Scientist: The target is a DUF1841 family protein from Pseudomonadota, or possibly one domain of it: MNKYNPLKATEPEEWLACDESERMALINRFHLDSCADVPEGAENMHATVHLIVENQLAEGFESVSAAISKLVFQGMDRHEAIHAVGAVLSEEMFELYRGSNAQWDQNKYDKRLDKLSAMRWRKGKW

The starting binder is a nanobody, numbered sequentially along its chain: QVQLQESGGGLVQAGGSLRLSCAAAGRTSDIKEVGWFRQAPGKEREFVGTMFLVSGATYYADSVKGRFIISRDNAKNTVYLQMNSLKPEDTAVYYCAASERPSLLPLFFDYWGQGTQVTVSS

Modelled complex:
């Protein structure tokens, strides 16, 4: 894989053939080339969230692929859909951190993804 | 198989500092995330902070943000927790934990250390 473009779906086998440091380098290259507006000090975490969402897609997480497909069908481009799923992911991670819970709740993540829609995303009610 | 061992705990006065170490042995190349947790007597284990090894990204619990810093030394396969401005409420057994697959299951830690006691006196 020569280049990461979040607007286009990656081939799962090609993505998973890269080790994670190579995947991270591809994502960082994209953010650098596109002059992404990420707050200073948040660049590494923003890129890490991109990595996790793309990995979940490539590993076949049905809830993630369904959410991306739904958002794209509803008029979002794939990159924005990745950000929407990434926002849910980040919120779930940070809630666990704040709540003293050391356990990921896959069912809660899946349910929040099921509620995600282009309208709810635009309204901030995701 | 991965084994984790914490060290560096002890007794310290309020306002002091300690640095904990989490030494990893075994198949350490598979580790993707290292987190720190703590448990005070009679309380549930709580999250302290984490580092994603592929990016160096860190995240901290609000109670320790700005006081605790996670760092690593890849040559020694060791992750550190620098604890500054310690308070009596930081008294706990501190655990490190490691995940092989944080990019699929965040906060899913496969391996846990034995713990090291930190006691902060007034």

Where does it sit?

Colleague: On a mostly helical surface. The binder's CDR2 lies against target Glu20, Met24, Asn44, Met45 and Thr48, while its CDR3 runs from target Asn55 and Phe61 over to Met93 and Trp104. Both loops and framework Phe47 meet the target's Tyr97. All the structures and binding changes here come from computation, not measurement.

Scientist: Taking the best design so far as the parent each time, what does K32S/P106L do?

Colleague: The calculation strongly disfavors it. In the parent, CDR1's Lys32 just grazes target Glu20, and CDR3's Pro106 rests on target Met93 and Trp104. The variant has no reliable pose. Losing a positive charge or a rigid ring could matter, but the two can't be separated.

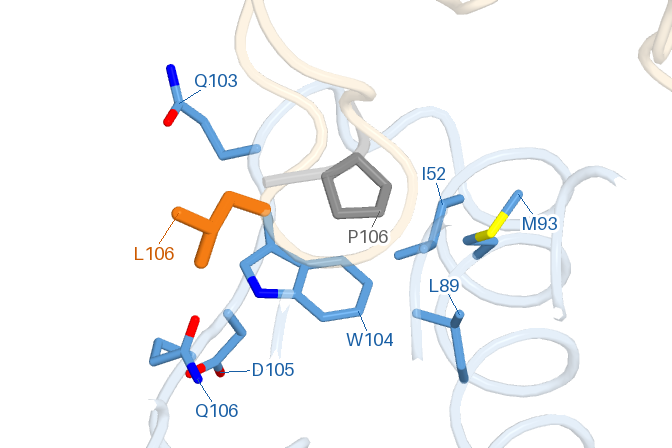
P106L overlaid on the parent's pose near target Met93 and Trp104, with the old side chain gray, the new one orange and target residues blue. The close-ups each come from a single predicted structure, whose polar contacts are dashed; some don't hold up in repeat predictions, and the text doesn't count them.

Scientist: What about S55I/Y59W in CDR2?

Colleague: It is predicted to diminish binding sharply. The parent's Ser55 hydrogen-bonds to target Thr48 and, through its backbone, to Asn44; its Tyr59 lies against target Phe94 and Tyr97. Both replacements are bulkier and lack a hydroxyl, which may be why no dependable pose emerges.

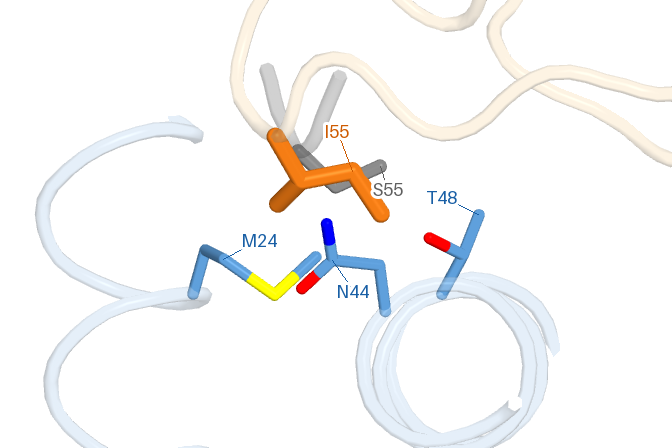
S55I overlaid on the parent's pose, beside target Met24, Asn44 and Thr48.

Scientist: And A57V/L104P?

Colleague: Heavily disfavored by the calculation, with the placement left uncertain. CDR2's Ala57 normally nestles against target Asn44 and Met45. CDR3's Leu104 touches target Asn55, Gln56, Glu59 and Phe61, with a backbone hydrogen bond to Gln56. Valine adds bulk and proline restricts the backbone, so either could be responsible.

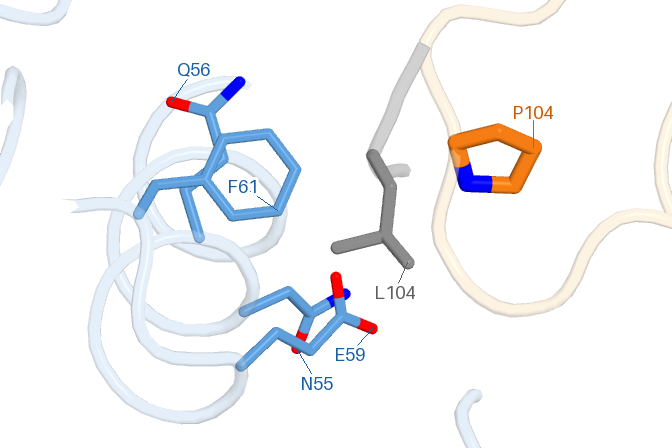
L104P with target Asn55, Gln56, Glu59 and Phe61.

Scientist: How does E33S fare, in CDR1?

Colleague: Predicted binding falls steeply, and the model can't settle on a pose. The binder's Glu33 only brushes target Tyr97 in the parent, so its contacts don't explain a loss this large.

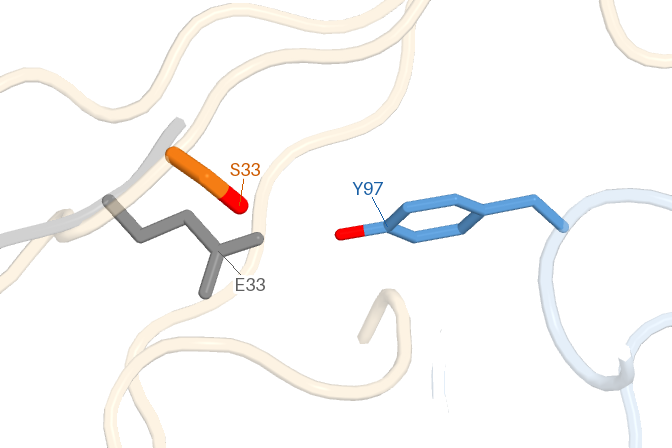
E33S beside target Tyr97.

Scientist: What happens with S55A?

Colleague: The calculation disfavors it strongly and gives no trustworthy pose. The parent's serine touches target Met24 and bonds to Asn44 and Thr48. Alanine removes only the hydroxyl, which suggests that the hydrogen bond to Thr48 helps anchor CDR2.

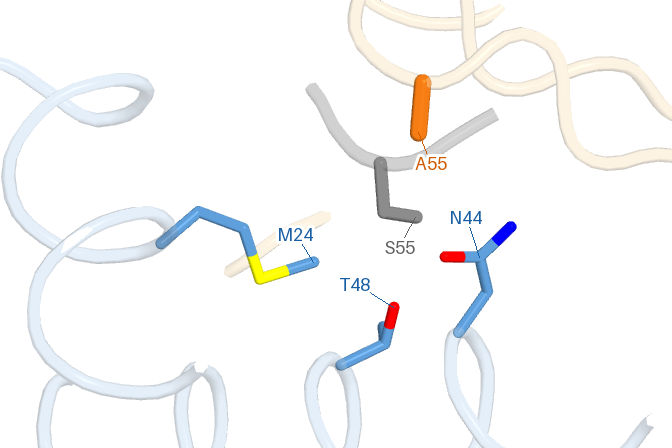
S55A among target Met24, Asn44 and Thr48.

Scientist: And Y59K?

Colleague: A large drop in binding is predicted, with no clear placement. The binder's Tyr59 offers a flat ring to target Phe94 and Tyr97. A flexible, charged lysine is probably a poor partner for those aromatics, especially with the target's positive Arg98 nearby.

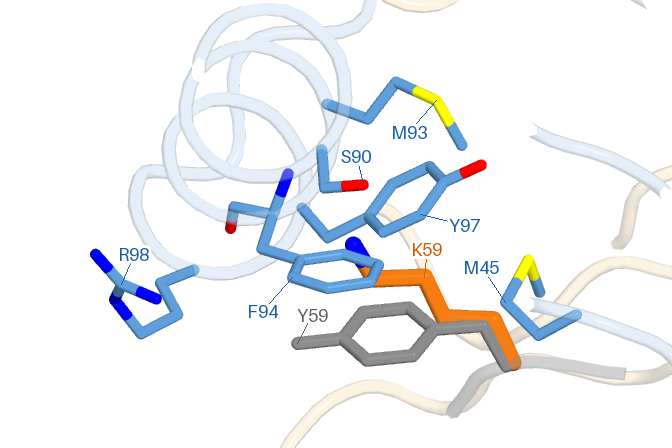
Y59K overlaid on the parent's pose, near target Phe94, Tyr97 and Arg98.

Scientist: What does F52P do?

Colleague: It is strongly disfavored by the calculation, and its pose is unresolved. CDR2's Phe52 spans target Met45, Thr48 and Met93. Proline can't cover that largely hydrophobic patch and may also distort the binder's backbone.

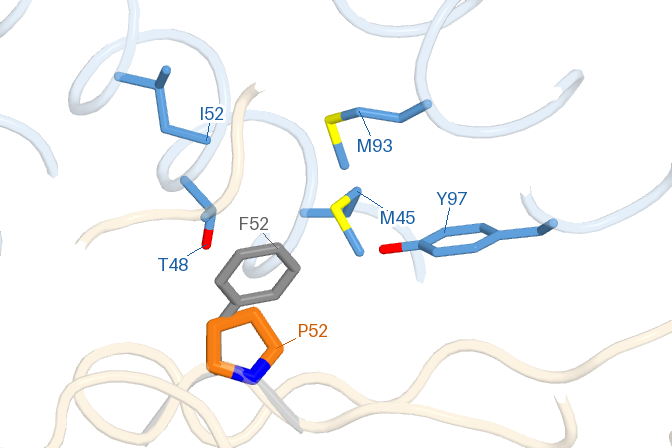
F52P overlaid on the parent's pose, facing target Met45, Thr48 and Met93.

Scientist: What about P102L/L107G in CDR3?

Colleague: That is predicted to boost binding, and it becomes the parent. The binder's Pro102 hardly reached target Ile52, whereas leucine packs against it. Gly107 gives up most of the leucine's contact with target Leu96 and Tyr97, and binder Leu104 loses its contact with Asn55 and its bond to Gln56. Better hydrophobic reach or a freer loop could outweigh those losses, but neither edit can be credited alone.

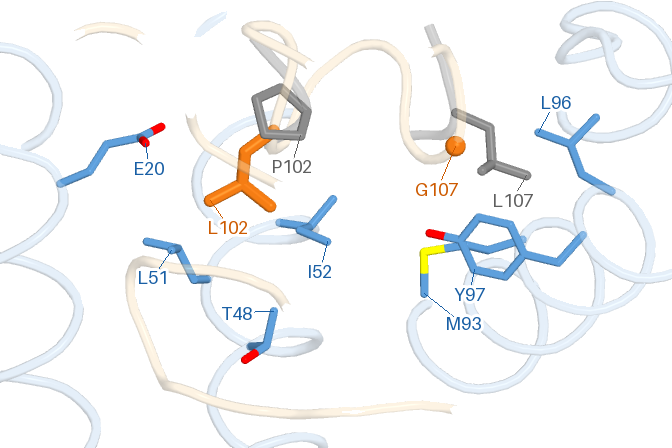
P102L/L107G with target Leu51, Ile52, Leu96 and Tyr97.

Scientist: How does A57V do by itself on this parent?

Colleague: The calculation disfavors it heavily. Valine still touches target Asn44 and Met45, but the binder's Ser55 loses Met24 and its backbone bond to Asn44, and its Tyr59 loses a hydrogen bond to target Arg98. The branched side chain seems to nudge CDR2 out of place.

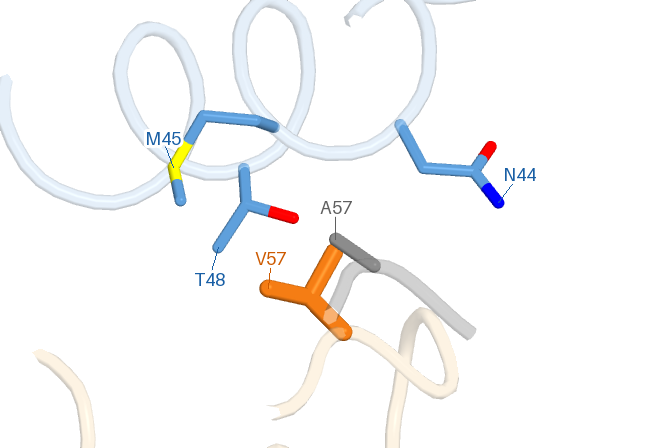
A57V against target Asn44, Met45 and Thr48.

Scientist: And V54F/P106L?

Colleague: The pair is predicted to diminish binding. In CDR2, Phe54 keeps valine's contacts with target Glu20 and Met24 and adds Thr48 and Leu51. In CDR3, Leu106 keeps target Trp104 but loses Met93. A broader footprint need not be a better fit, though the responsible edit is unclear.

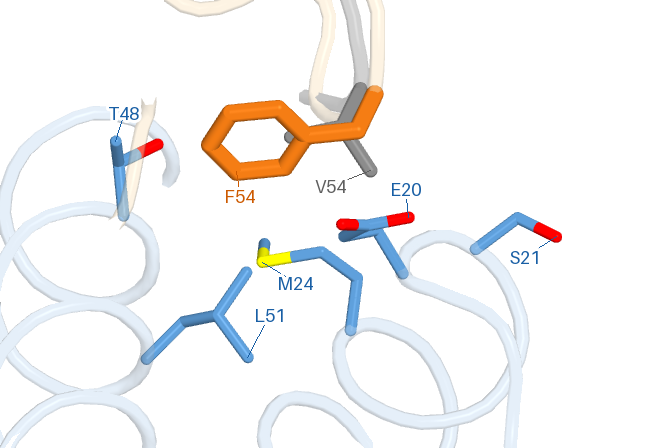
V54F with target Glu20, Met24, Thr48 and Leu51.

Scientist: What comes of G107F?

Colleague: It is disfavored by the calculation. Where glycine skimmed target Leu96 and Tyr97, the ring presses on Met93, Leu96 and Trp104. However, binder Phe109 loses target Tyr97, and binder Ser55 loses Met24. Filling this space apparently displaces other useful contacts.

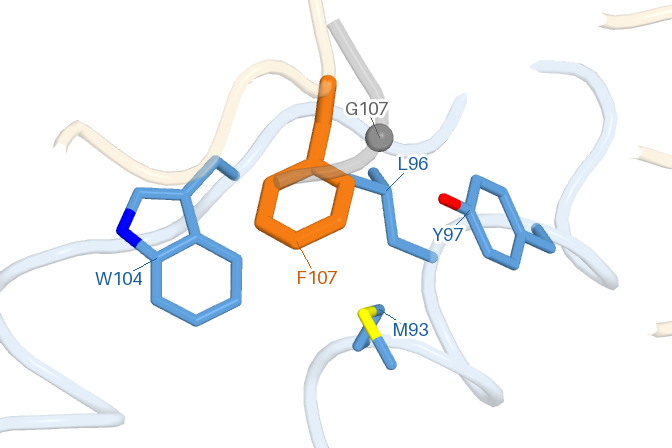
G107F among target Met93, Leu96, Tyr97 and Trp104.

Scientist: What does S55A do on this parent?

Colleague: Predicted binding diminishes. Alanine retains the contact with target Met24 and the backbone bond to Asn44, but the hydrogen bond to Thr48 is gone, as is binder Tyr59's bond to Arg98. A few gains elsewhere don't compensate, which again points to the hydroxyl.

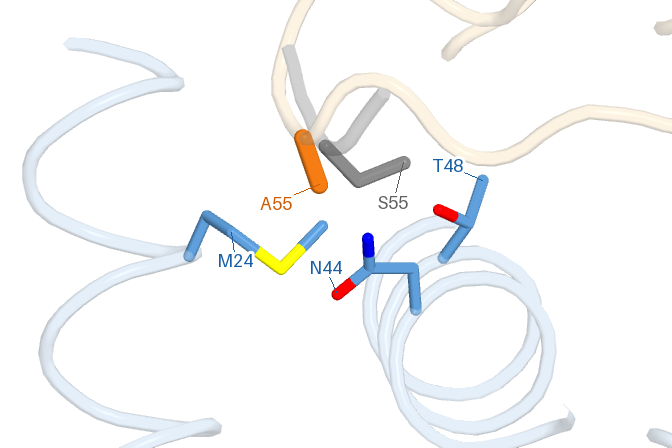
S55A next to target Met24, Asn44 and Thr48.

Scientist: And L104G?

Colleague: The calculation favors it, so it is carried forward as the parent. The binder's leucine lay against target Glu59 and Phe61, while glycine only grazes Trp104. Meanwhile binder Leu102 gains target Leu51. A more flexible CDR3 may let that leucine settle further onto the hydrophobic surface.

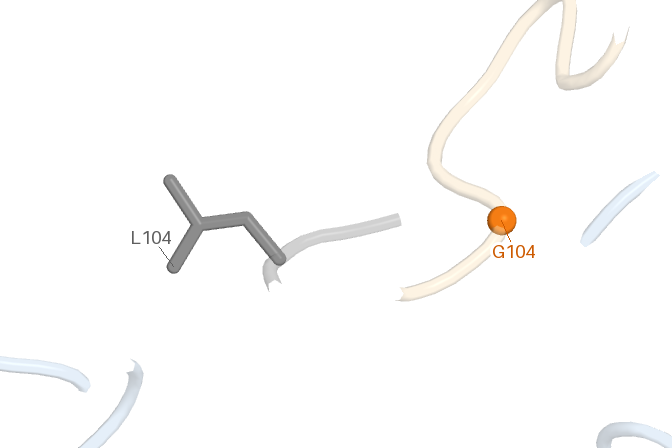
L104G with the old binder overlaid on the new pose and no target residue close enough to draw.

Scientist: What about its neighbor, with L105P?

Colleague: Predicted binding is essentially unchanged, so the parent stays. The binder's Leu105 has only glancing contact with target Phe61, Trp104 and Gln106. Proline rests on Trp104, and binder Ser103 gains a backbone bond to target Gln56, with no net benefit. The position seems tolerant, at least of this edit.

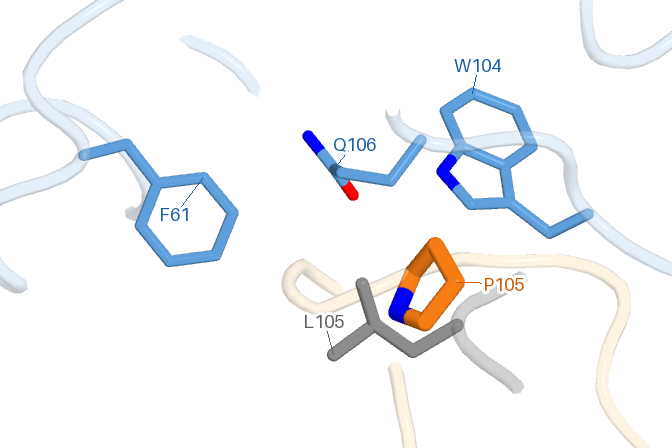
L105P near target Phe61, Trp104 and Gln106.

Scientist: How does A57V/P106L come out?

Colleague: It is predicted to diminish binding greatly. Leu106 adds target Met93 to proline's contact with Trp104, and Val57 keeps Asn44 and Met45. Yet the binder's Phe52 loses target Met45, its Ser55 loses Met24 and its Phe109 loses Tyr97. The disturbed CDR2 resembles the earlier A57V result, though Leu106 may contribute.

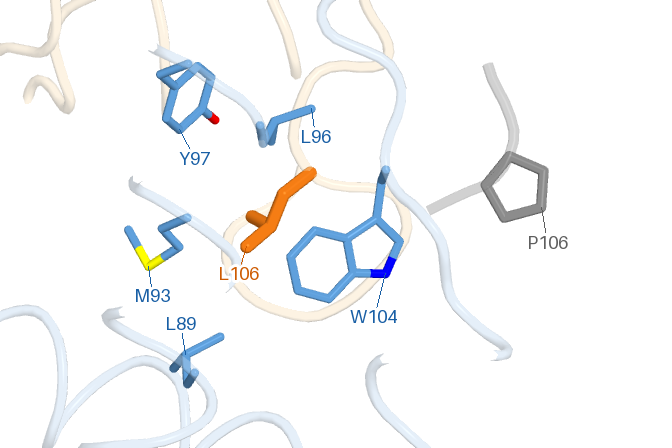
P106L with the old binder overlaid on the new pose, near target Met93 and Trp104.

Scientist: And R101G in CDR3?

Colleague: The calculation disfavors it. Neither arginine nor glycine makes lasting contact with the target, and the only gain is framework Glu44 touching target Ser100. The contacts offer no explanation; arginine might support the loop's shape.

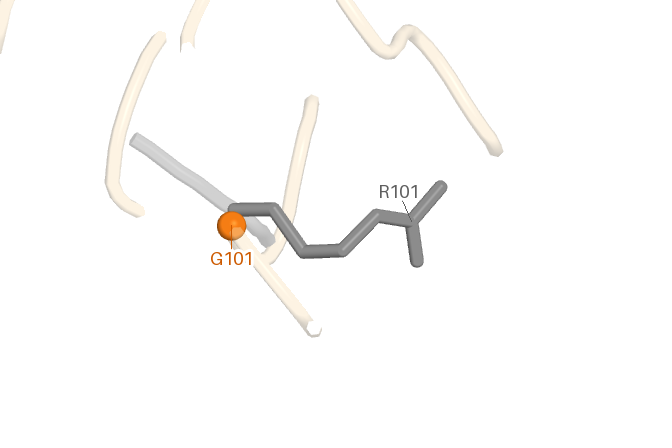
R101G, with no target residue close enough to draw.

Scientist: What does A57V alone do with Gly104 in place?

Colleague: A steep loss of binding is predicted. Alanine fits against target Asn44 and Met45, but with valine no convincing pose is found. This isolates the edit again and suggests there is little spare room.

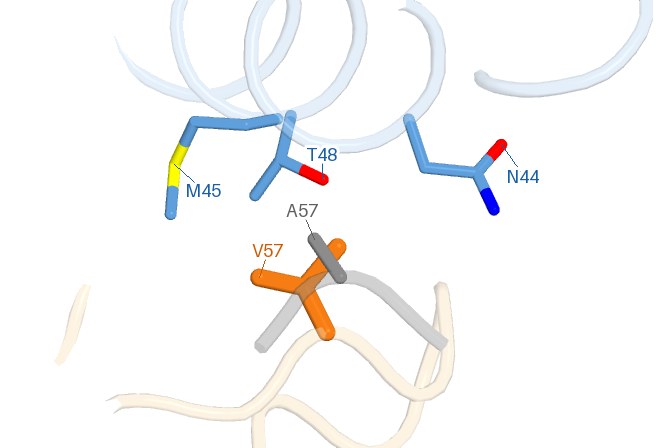
A57V beside target Asn44, Met45 and Thr48.

Scientist: And V54F/A57V?

Colleague: That variant is strongly disfavored by the calculation. Phe54 adds target Thr48 to valine's Glu20, Met24 and Leu51, and Val57 still meets Asn44 and Met45. But binder Phe52 loses Met45, Ser55 loses its backbone bond to Asn44, and Leu102 loses Leu51. Crowding is plausible, and Val57 could account for it without Phe54.

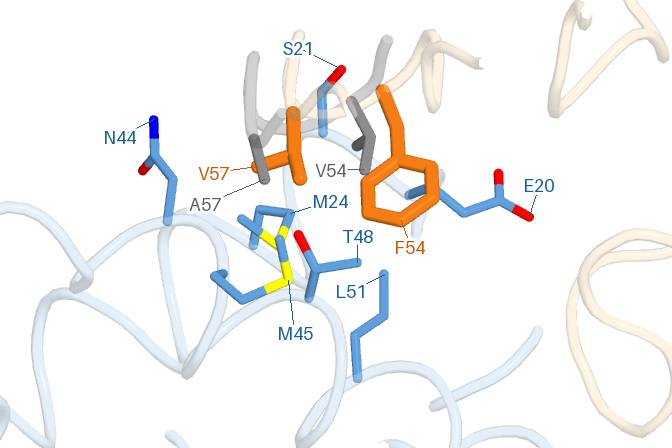
V54F/A57V with target Glu20, Met24, Asn44, Met45, Thr48 and Leu51.

Scientist: Which design is best overall?

Colleague: The one carrying P102L/L104G/L107G, which the calculation favors by a wide margin over the start and places with confidence: QVQLQESGGGLVQAGGSLRLSCAAAGRTSDIKEVGWFRQAPGKEREFVGTMFLVSGATYYADSVKGRFIISRDNAKNTVYLQMNSLKPEDTAVYYCAASERLSGLPGFFDYWGQGTQVTVSS

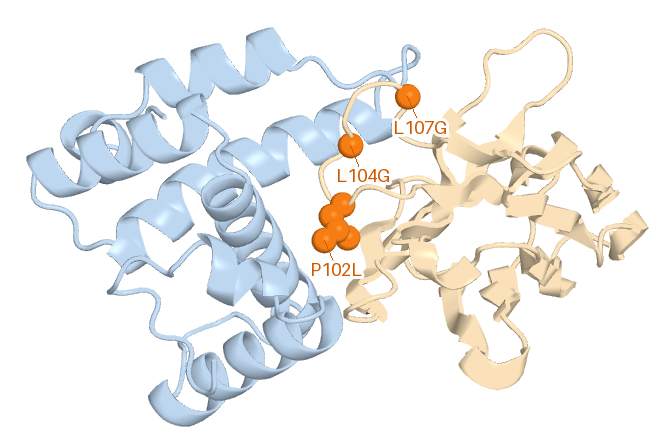
The final complex, with the target pale blue, the binder pale orange and side chains that differ from the start as orange spheres.

Scientist: So what does this target want from a binder?

Colleague: The predictions favor a close-fitting CDR2: aromatic Phe52 over target Met45 and Met93, Ser55 with its hydroxyl on Thr48, tiny Ala57 against Asn44 and Met45, and Tyr59 packing on Phe94 and Tyr97 while bonding to Arg98. Target Tyr97 is a hub, also met by the binder's Glu33, which hydrogen-bonds to it, and by Phe47, Thr50, Phe108 and Phe109. Binder Lys32 forms a salt bridge with target Glu20.

In CDR3, they favor hydrophobic Leu102 on target Leu51 and Ile52, together with glycines at 104 and 107. The edits to avoid are valine at 57, removal of the hydroxyl at 55, proline at 52, lysine at 59, phenylalanine at 107, and trimming Glu33 or Arg101. Phe54 and Leu106 appear only in disfavored pairs, so their own effects remain uncertain. Extra bulk tends to be disfavored here when it costs the binder contacts it already has.